Researcher: Which surface of the target, the cell division protein ZapE, does this minibinder cover? Here are the sequences.

Target: MGNAGRWRWCDLPVPRAVGGIARLSFDELCVAARGAADYLALAQHFHTLFIDNIPRLRTDKRNEAVRFVTLIDALYEHKVKLVASADGEPDALYPAGDGAFEFERTVSRLMEMRAQHYLALPHLGRSD

Starting binder: MSLEESLRETLKALKPNQPLILFSFDPEERKRFIRAAVKVGREQGFRVTVEEEDNLVIVRVRKQ

A model of the two together, with the target as the first chain:
């Protein structure tokens, strides 16, 4: 259990895992055919997850976007810390900051939704 | 592995202008992350830029 091998319910290898920290790429997590059970197993076993190269989640990556949201839900429910890097296209296609900015906005929106649910702040309408 | 060890690998792999983003509801975790990222960047000879927004910490590196 808890090694670089296979998990009991799923076939999700975790090649970089030590001390409750796991590191995987977006491709390993969301391009591969994974589901809620895989993400639940990760969230139950690790307290911190590093996700490398999260791409812009556009309509042509609908399945990946759904899996990503499912993953984030599981991490949120289990209070798993998320450290993420955005996938950068070559500079010609994504000038400095553009791809990163869209990724940041997408994740910020997801975190905002969960912060309202998680924190239950009654005066969120204050002028900030 | 420690946060610093994970960051050494992560910061080295970042491309120019590629951000590293921490999502955390705990301000002390965010501060620890910032300190670790700055320390590791300095050790690796990187110029580290940090931006903070609510529950986000956004780190970029420029490698020399």
């Amino acid at each position: 259990m808890g090694n670089a091998g296979r998990w009991r319910w799923c076939d999700l290898p975790v090649p970089r895992a030590v001390g409750g920290i796991a590191r995987l790429s977006f491709d390993e997590l969301c391009v591969a055919a994974r589901g809620a059970a895989d993400y639940l197993a990760l969230a139950q076993h690790f307290h911190t997850l590093f996700i490398d190269n999260i791409p812009r989640l556009r309509t042509d990556k609908r399945n990946e976007a759904v899996r990503f949201v499912t993953l984030i839900d599981a991490l949120y429910e289990h209070k798993v810390k998320l450290v993420a890097s955005a996938d950068g296209e070559p500079d010609a296609l994504y000038p400095a900051g553009d791809g990163a900015f869209e990724f940041e906005r997408t994740v910020s929106r997801l975190m905002e939704m969960r912060a309202q649910h998680y924190l239950a702040l009654p005066h969120l309408g204050r002028s900030d | 592995m420690s946060l610093e060890e994970s960051l050494r690998e992560t910061l080295k792999a970042l491309k120019p202008n590629q951000p590293l983003i921490l999502f955390s509801f705990d301000p002390e975790e965010r501060k620890r992350f910032i300190r670790a990222a700055v320390k590791v960047g300095r050790e690796q000879g990187f110029r580290v830029t940090v931006e903070e927004e609510d529950n986000l910490v956004i780190v970029r590196v420029r490698k020399q």

Modeller: It covers an exposed strand edge and the surfaces on either side. The binder's first strand pairs with the backbone of target Leu82, Ala84 and Ala86, while its first helix lies by target Phe50, Arg16 and Arg23. All structures and binding effects here are computed, and none has been checked by experiment.

Researcher: Take the binder's alanine 13 to glutamate. How does it fare?

Modeller: It ranks far higher and becomes the incumbent. Alanine only grazes target Arg23, whereas glutamate forms salt bridges with Arg16 and Arg23, which probably outweigh the nearby negative charge of target Asp52. The pose shifts, bringing binder Leu7 onto target Phe50, and binder Glu9 gives up its bridge to Arg16.

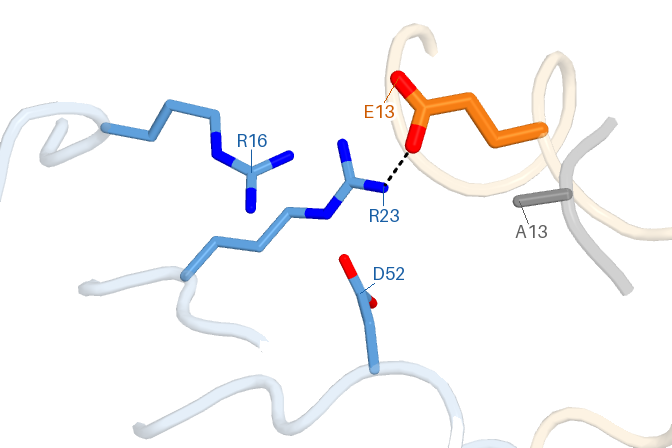
Alanine 13 to glutamate beside target Arg16, Arg23 and Asp52, with the old side chain gray, the new one orange and target residues blue. These views use one predicted model apiece and draw its polar contacts as dashes; the text counts only contacts that most of the models share.

Researcher: With Glu13 in place, what about glutamate 9 to leucine?

Modeller: That is expected to hurt badly. Either side chain only brushes target Arg23, so the contacts don't explain it. Perhaps a negative charge near the target's arginines matters even without a steady bridge.

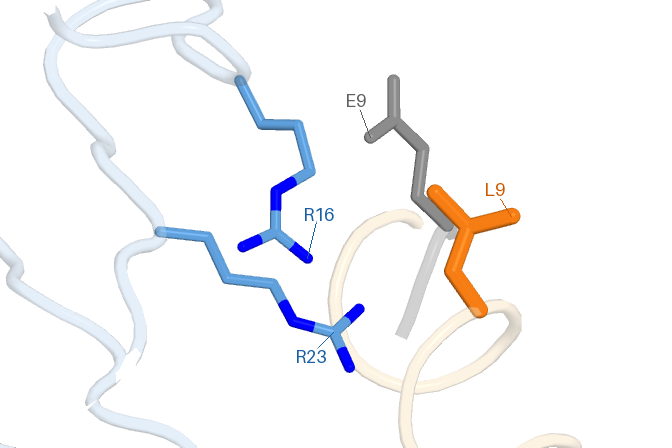
Glutamate 9 to leucine near target Arg16 and Arg23.

Researcher: And glutamate 5 to leucine, leucine 14 to tyrosine and leucine 20 to tyrosine together?

Modeller: The trio ranks far lower, with no reliable placement of the binder. In the incumbent, Leu20 rests on target Val83 and Ser85, while the other two hardly meet the target. Crowding at 20 is plausible, but this round cannot single it out.

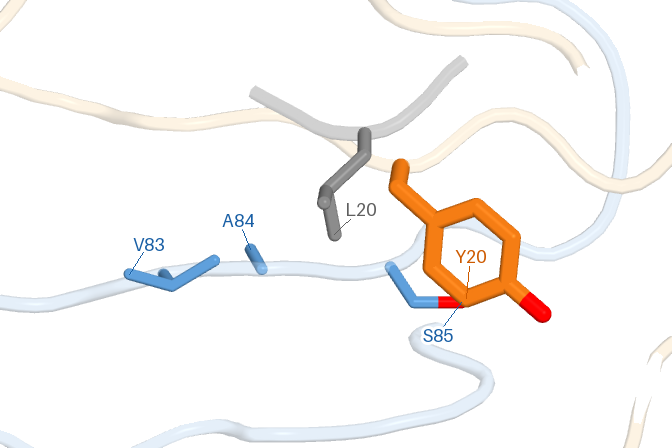
Leucine 20 to tyrosine with target Val83, Ala84 and Ser85.

Researcher: What of glutamate 13 to serine, leucine 20 to isoleucine and phenylalanine 25 to proline?

Modeller: They are expected to hurt greatly, and the pose becomes uncertain. They remove Glu13's charge, reshape the side chain on target Val83 and take away the ring lying on target Met111 and Ala115. Any of these could contribute.

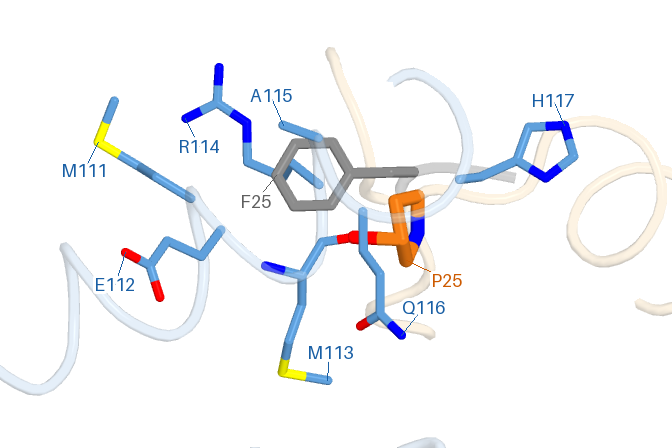
Phenylalanine 25 to proline by the target stretch from Met111 to His117.

Researcher: Suppose we combine serine 6 to aspartate, glutamate 13 to asparagine and isoleucine 21 to serine.

Modeller: That design ranks far lower, without a dependable pose. It puts a charge where binder Ser6 meets target Phe50 and neutralizes position 13. Binder Ile21 pairs with target Ala84 through its backbone, which serine retains, though serine favors strands less. The causes can't be separated.

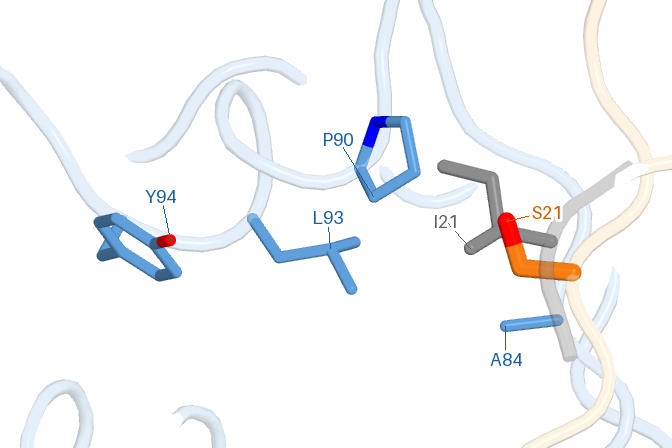
Isoleucine 21 to serine near target Ala84, Pro90, Leu93 and Tyr94.

Researcher: How about leucine 7 to histidine?

Modeller: It is expected to hurt a great deal. Histidine still lies against target Phe50, but the pose moves and binder Gln18 loses its hydrogen bond to the backbone of target Ala86. A polar ring probably suits this hydrophobic spot less than leucine.

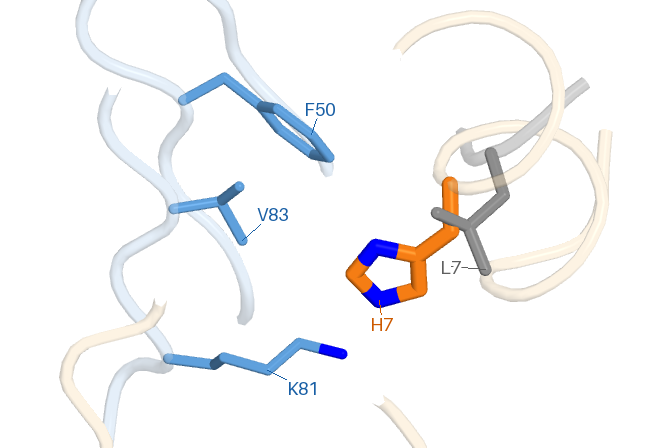
Leucine 7 to histidine beside target Phe50, Lys81 and Val83.

Researcher: And leucine 20 to serine alone?

Modeller: It ranks far lower, and no convincing pose emerges. Here the effect belongs to position 20 alone. Leucine's cover over target Val83 and Ser85 seems to anchor the paired strand, and a small polar side chain cannot supply it.

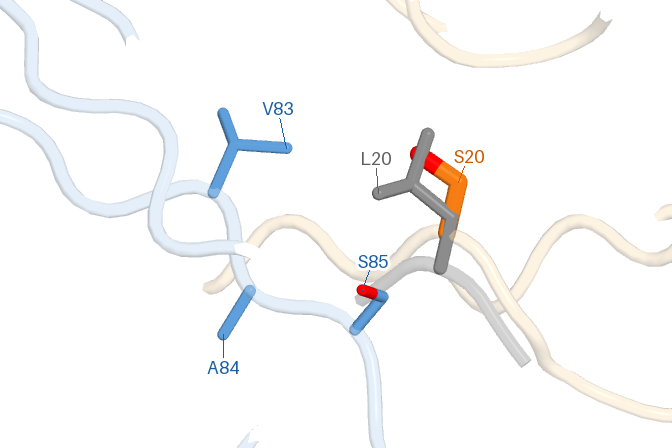
Leucine 20 to serine, with the variant laid onto the earlier pose beside target Val83, Ala84 and Ser85.

Researcher: What does phenylalanine 23 to histidine do?

Modeller: The rank is about unchanged, so the incumbent stays. Histidine keeps the backbone hydrogen bond to target Leu82 and the packing on Met111, but loses side-chain contact with Leu82 and Val107. Those lost contacts appear dispensable.

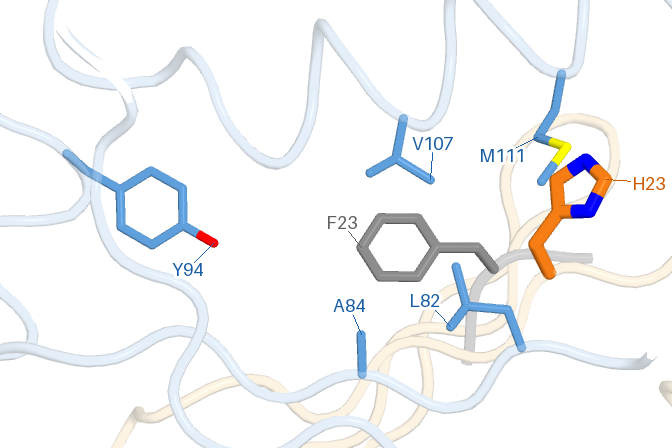
Phenylalanine 23 to histidine among target Leu82, Val107 and Met111.

Researcher: What happens with glutamate 13 to lysine?

Modeller: This is expected to hurt severely. Salt bridges to the target's arginines give way to a positive charge beside Arg23, so repulsion is a likely cause. Binder Glu9 regains target Arg16, but binder Gln18 loses its hydrogen bond to target Asn53.

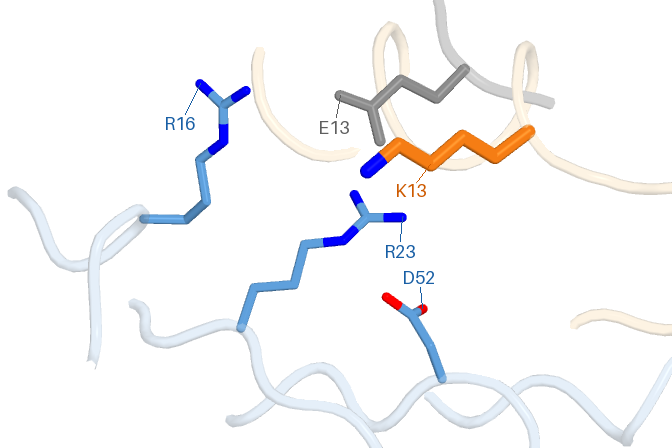
Glutamate 13 to lysine facing target Arg16, Arg23 and Asp52.

Researcher: And leucine 22 to phenylalanine?

Modeller: It ranks lower. Leucine only skims target Leu82 and Val83, while the ring presses on Lys81 and Val83. However, binder Glu29 loses its salt bridge to Lys81, and binder Pro19 its packing on target Ala86. The added contact may cost more than it brings.

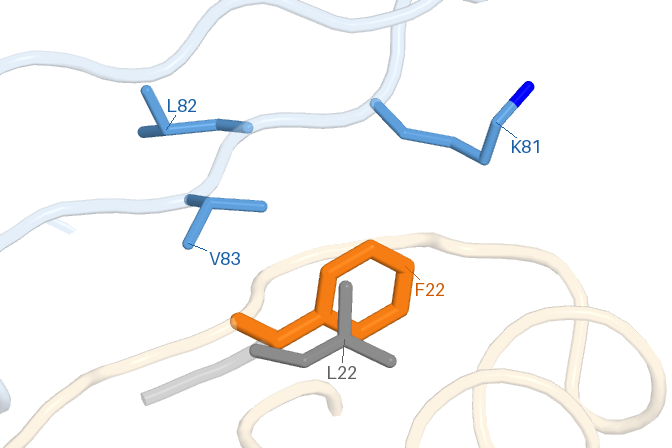
Leucine 22 to phenylalanine against target Lys81, Leu82 and Val83.

Researcher: Consider glutamate 13 to tyrosine, proline 19 to lysine and phenylalanine 25 to valine.

Modeller: Together they rank about level with the incumbent, which stays. Tyr13 makes no lasting contact, but in the shifted pose binder Glu9 bridges to target Arg16. Binder Lys19 keeps the backbone bond to target Ala86 and adds a salt bridge with Glu104. Binder Val25 meets target Tyr76 and Lys79 instead of Met111 and Ala115. Gains may offset losses, so Glu13 seems replaceable in some settings.

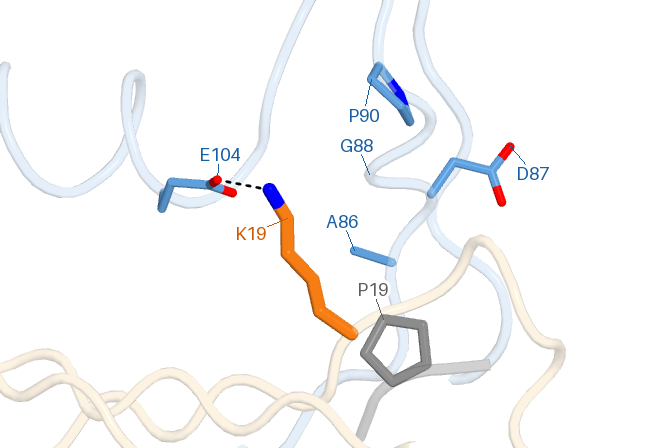
Proline 19 to lysine near target Ala86, Gly88 and Glu104.

Researcher: What about aspartate 54 to glycine?

Modeller: It is expected to make little difference and is not kept. Neither residue in this binder loop holds a steady contact with the target.

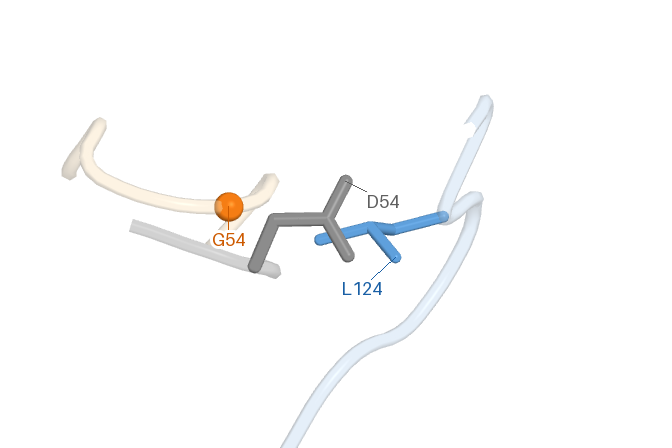
Aspartate 54 to glycine, shown with target Leu124.

Researcher: And serine 24 to asparagine?

Modeller: This ranks higher and becomes the incumbent. Serine has no stable partner, whereas asparagine hydrogen-bonds to the backbone of target Val80 and rests on Met113, plausibly fastening the end of the paired strand. The pose also shifts: binder Leu3 gains target Ile21, binder Ile21 gains target Leu93, and binder Leu22 settles on target Val83. Binder Phe25 leaves target Met111.

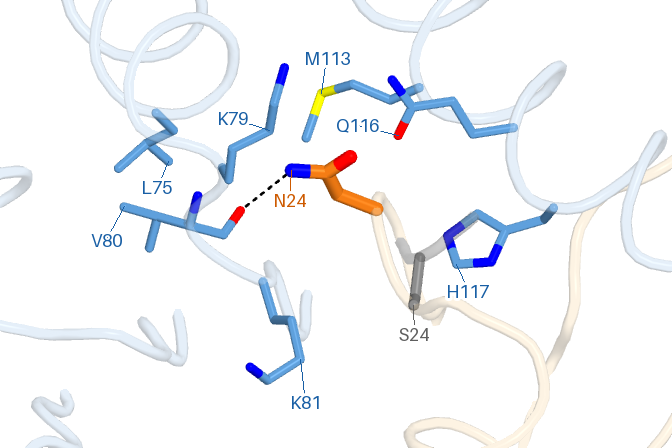
Serine 24 to asparagine near target Val80 and Met113, with the old binder laid onto the new pose.

Researcher: On that background, how does leucine 22 to valine fare?

Modeller: It is expected to hurt. The shorter side chain scarcely reaches target Val83, and as the pose moves, binder Ile21 leaves target Leu93 and binder Glu5 leaves target Val18. Other contacts form, so the cause is unclear.

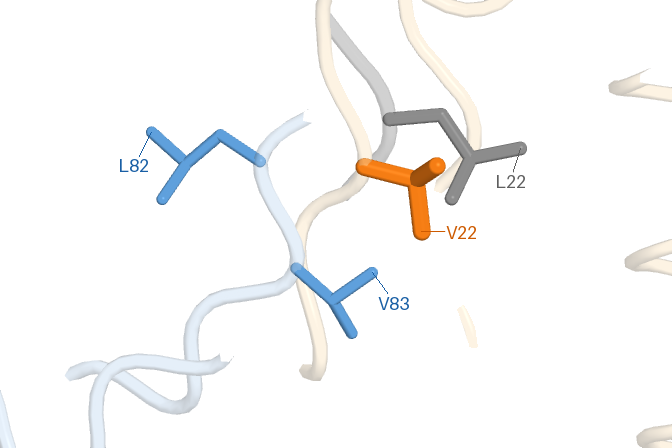
Leucine 22 to valine beside target Leu82 and Val83.

Researcher: And arginine 47 to tyrosine?

Modeller: The rank hardly moves, and Arg47 stays. This position on the binder's second strand has no persistent target contact with either side chain.

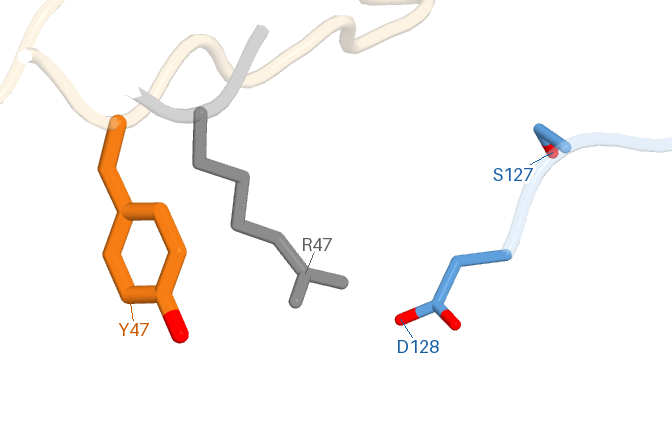
Arginine 47 to tyrosine, shown with target Ser127 and Asp128.

Researcher: What about proline 27 to leucine?

Modeller: It is expected to be roughly neutral and is left out. Proline in the second helix has no steady contact, and leucine just grazes target Leu121. Binder Asn24 gains a hydrogen bond to the backbone of target Lys79, without evident benefit.

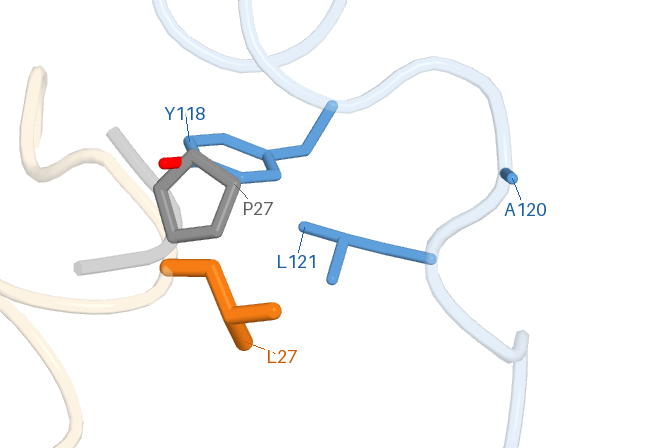
Proline 27 to leucine near target Tyr118, Ala120 and Leu121.

Researcher: How does leucine 22 to serine compare?

Modeller: It ranks about the same, so leucine remains. Like valine, serine gives up close packing on target Val83 and shifts the pose. Lost packing alone therefore can't account for valine's lower rank, and the contacts leave the difference unexplained.

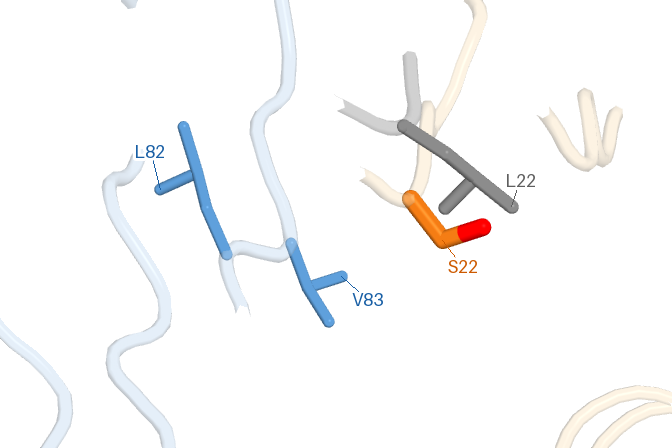
Leucine 22 to serine beside target Leu82 and Val83.

Researcher: Take serine 6 to threonine, phenylalanine 25 to methionine and glutamate 51 to arginine.

Modeller: The set is expected to help and becomes the incumbent. Binder Thr6 extends serine's contact with target Phe50 to Ile21 and Arg23. Binder Met25 keeps target Lys81 but lets go of Val83. At binder position 51, a glancing contact with target Arg126 gives way to a salt bridge with Glu89. Broader packing and charge pairing could both contribute, but the pose shifts too, and no single change can take the credit.

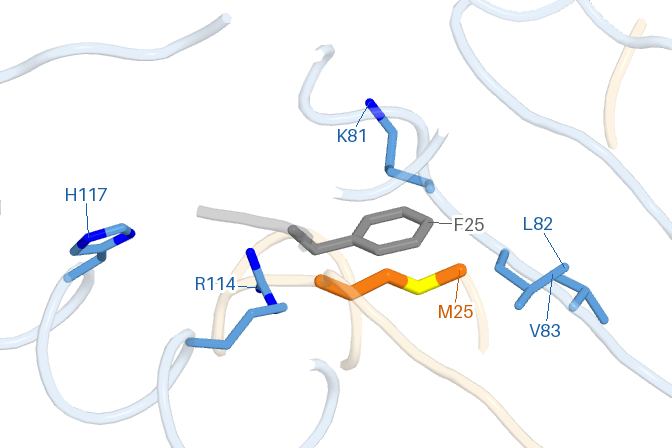
Phenylalanine 25 to methionine near target Lys81, Val83 and Arg114.

Researcher: And phenylalanine 23 to methionine?

Modeller: It ranks about even and is not adopted. Methionine keeps the backbone bond and packing with target Leu82 but loses Pro90, Leu110 and Met111. As with histidine, the backbone pairing may matter more than the side chain's reach.

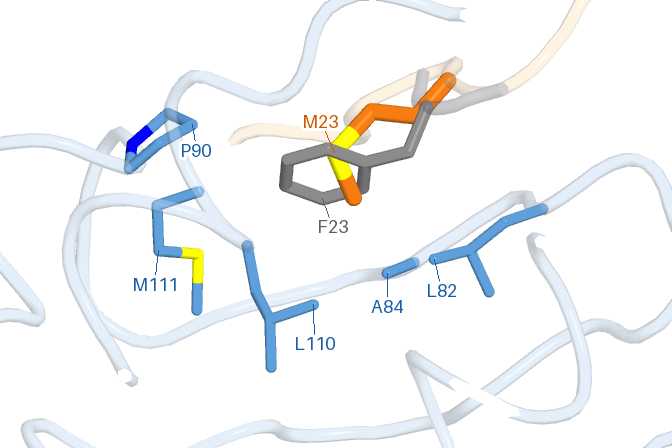
Phenylalanine 23 to methionine among target Leu82, Pro90, Leu110 and Met111.

Researcher: Which design comes out best overall?

Modeller: The one carrying Thr6, Glu13, Asn24, Met25 and Arg51. It ranks far higher than the start, and its interface is predicted with confidence.

Final binder: MSLEETLRETLKELKPNQPLILFNMDPEERKRFIRAAVKVGREQGFRVTVREEDNLVIVRVRKQ

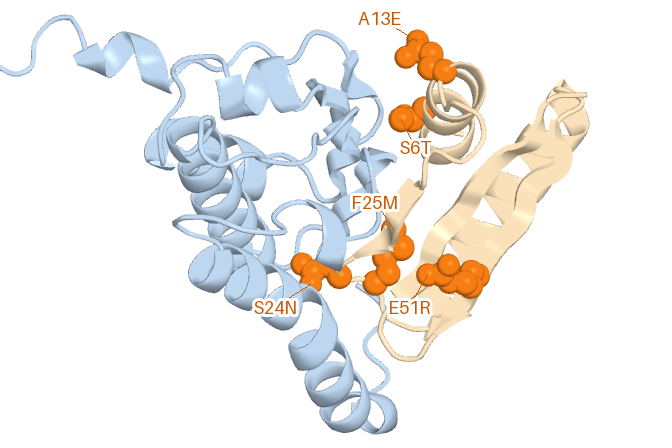
The whole final complex, with the target pale blue, the binder pale orange and side chains that differ from the start as orange spheres.

Researcher: So what does this target want from a binder?

Modeller: The predictions favor a strand whose backbone at 19, 21 and 23 pairs with target Ala86, Ala84 and Leu82, followed by asparagine at 24 to reach the backbone of Val80. They favor leucine at binder position 20 over target Val83 and Ser85, and leucine at 7 against target Phe50. Near the target's Arg16 and Arg23, they favor glutamates at binder positions 9 and 13. Threonine at 6, methionine at 25 and arginine at 51, opposite target Glu89, are supported only as a set.

Binder position 23 accepts histidine or methionine, and the changes at 27, 47 and 54 matter little. The predictions argue against lysine at 13, leucine at 9, histidine at 7, serine at 20, and phenylalanine or valine at 22.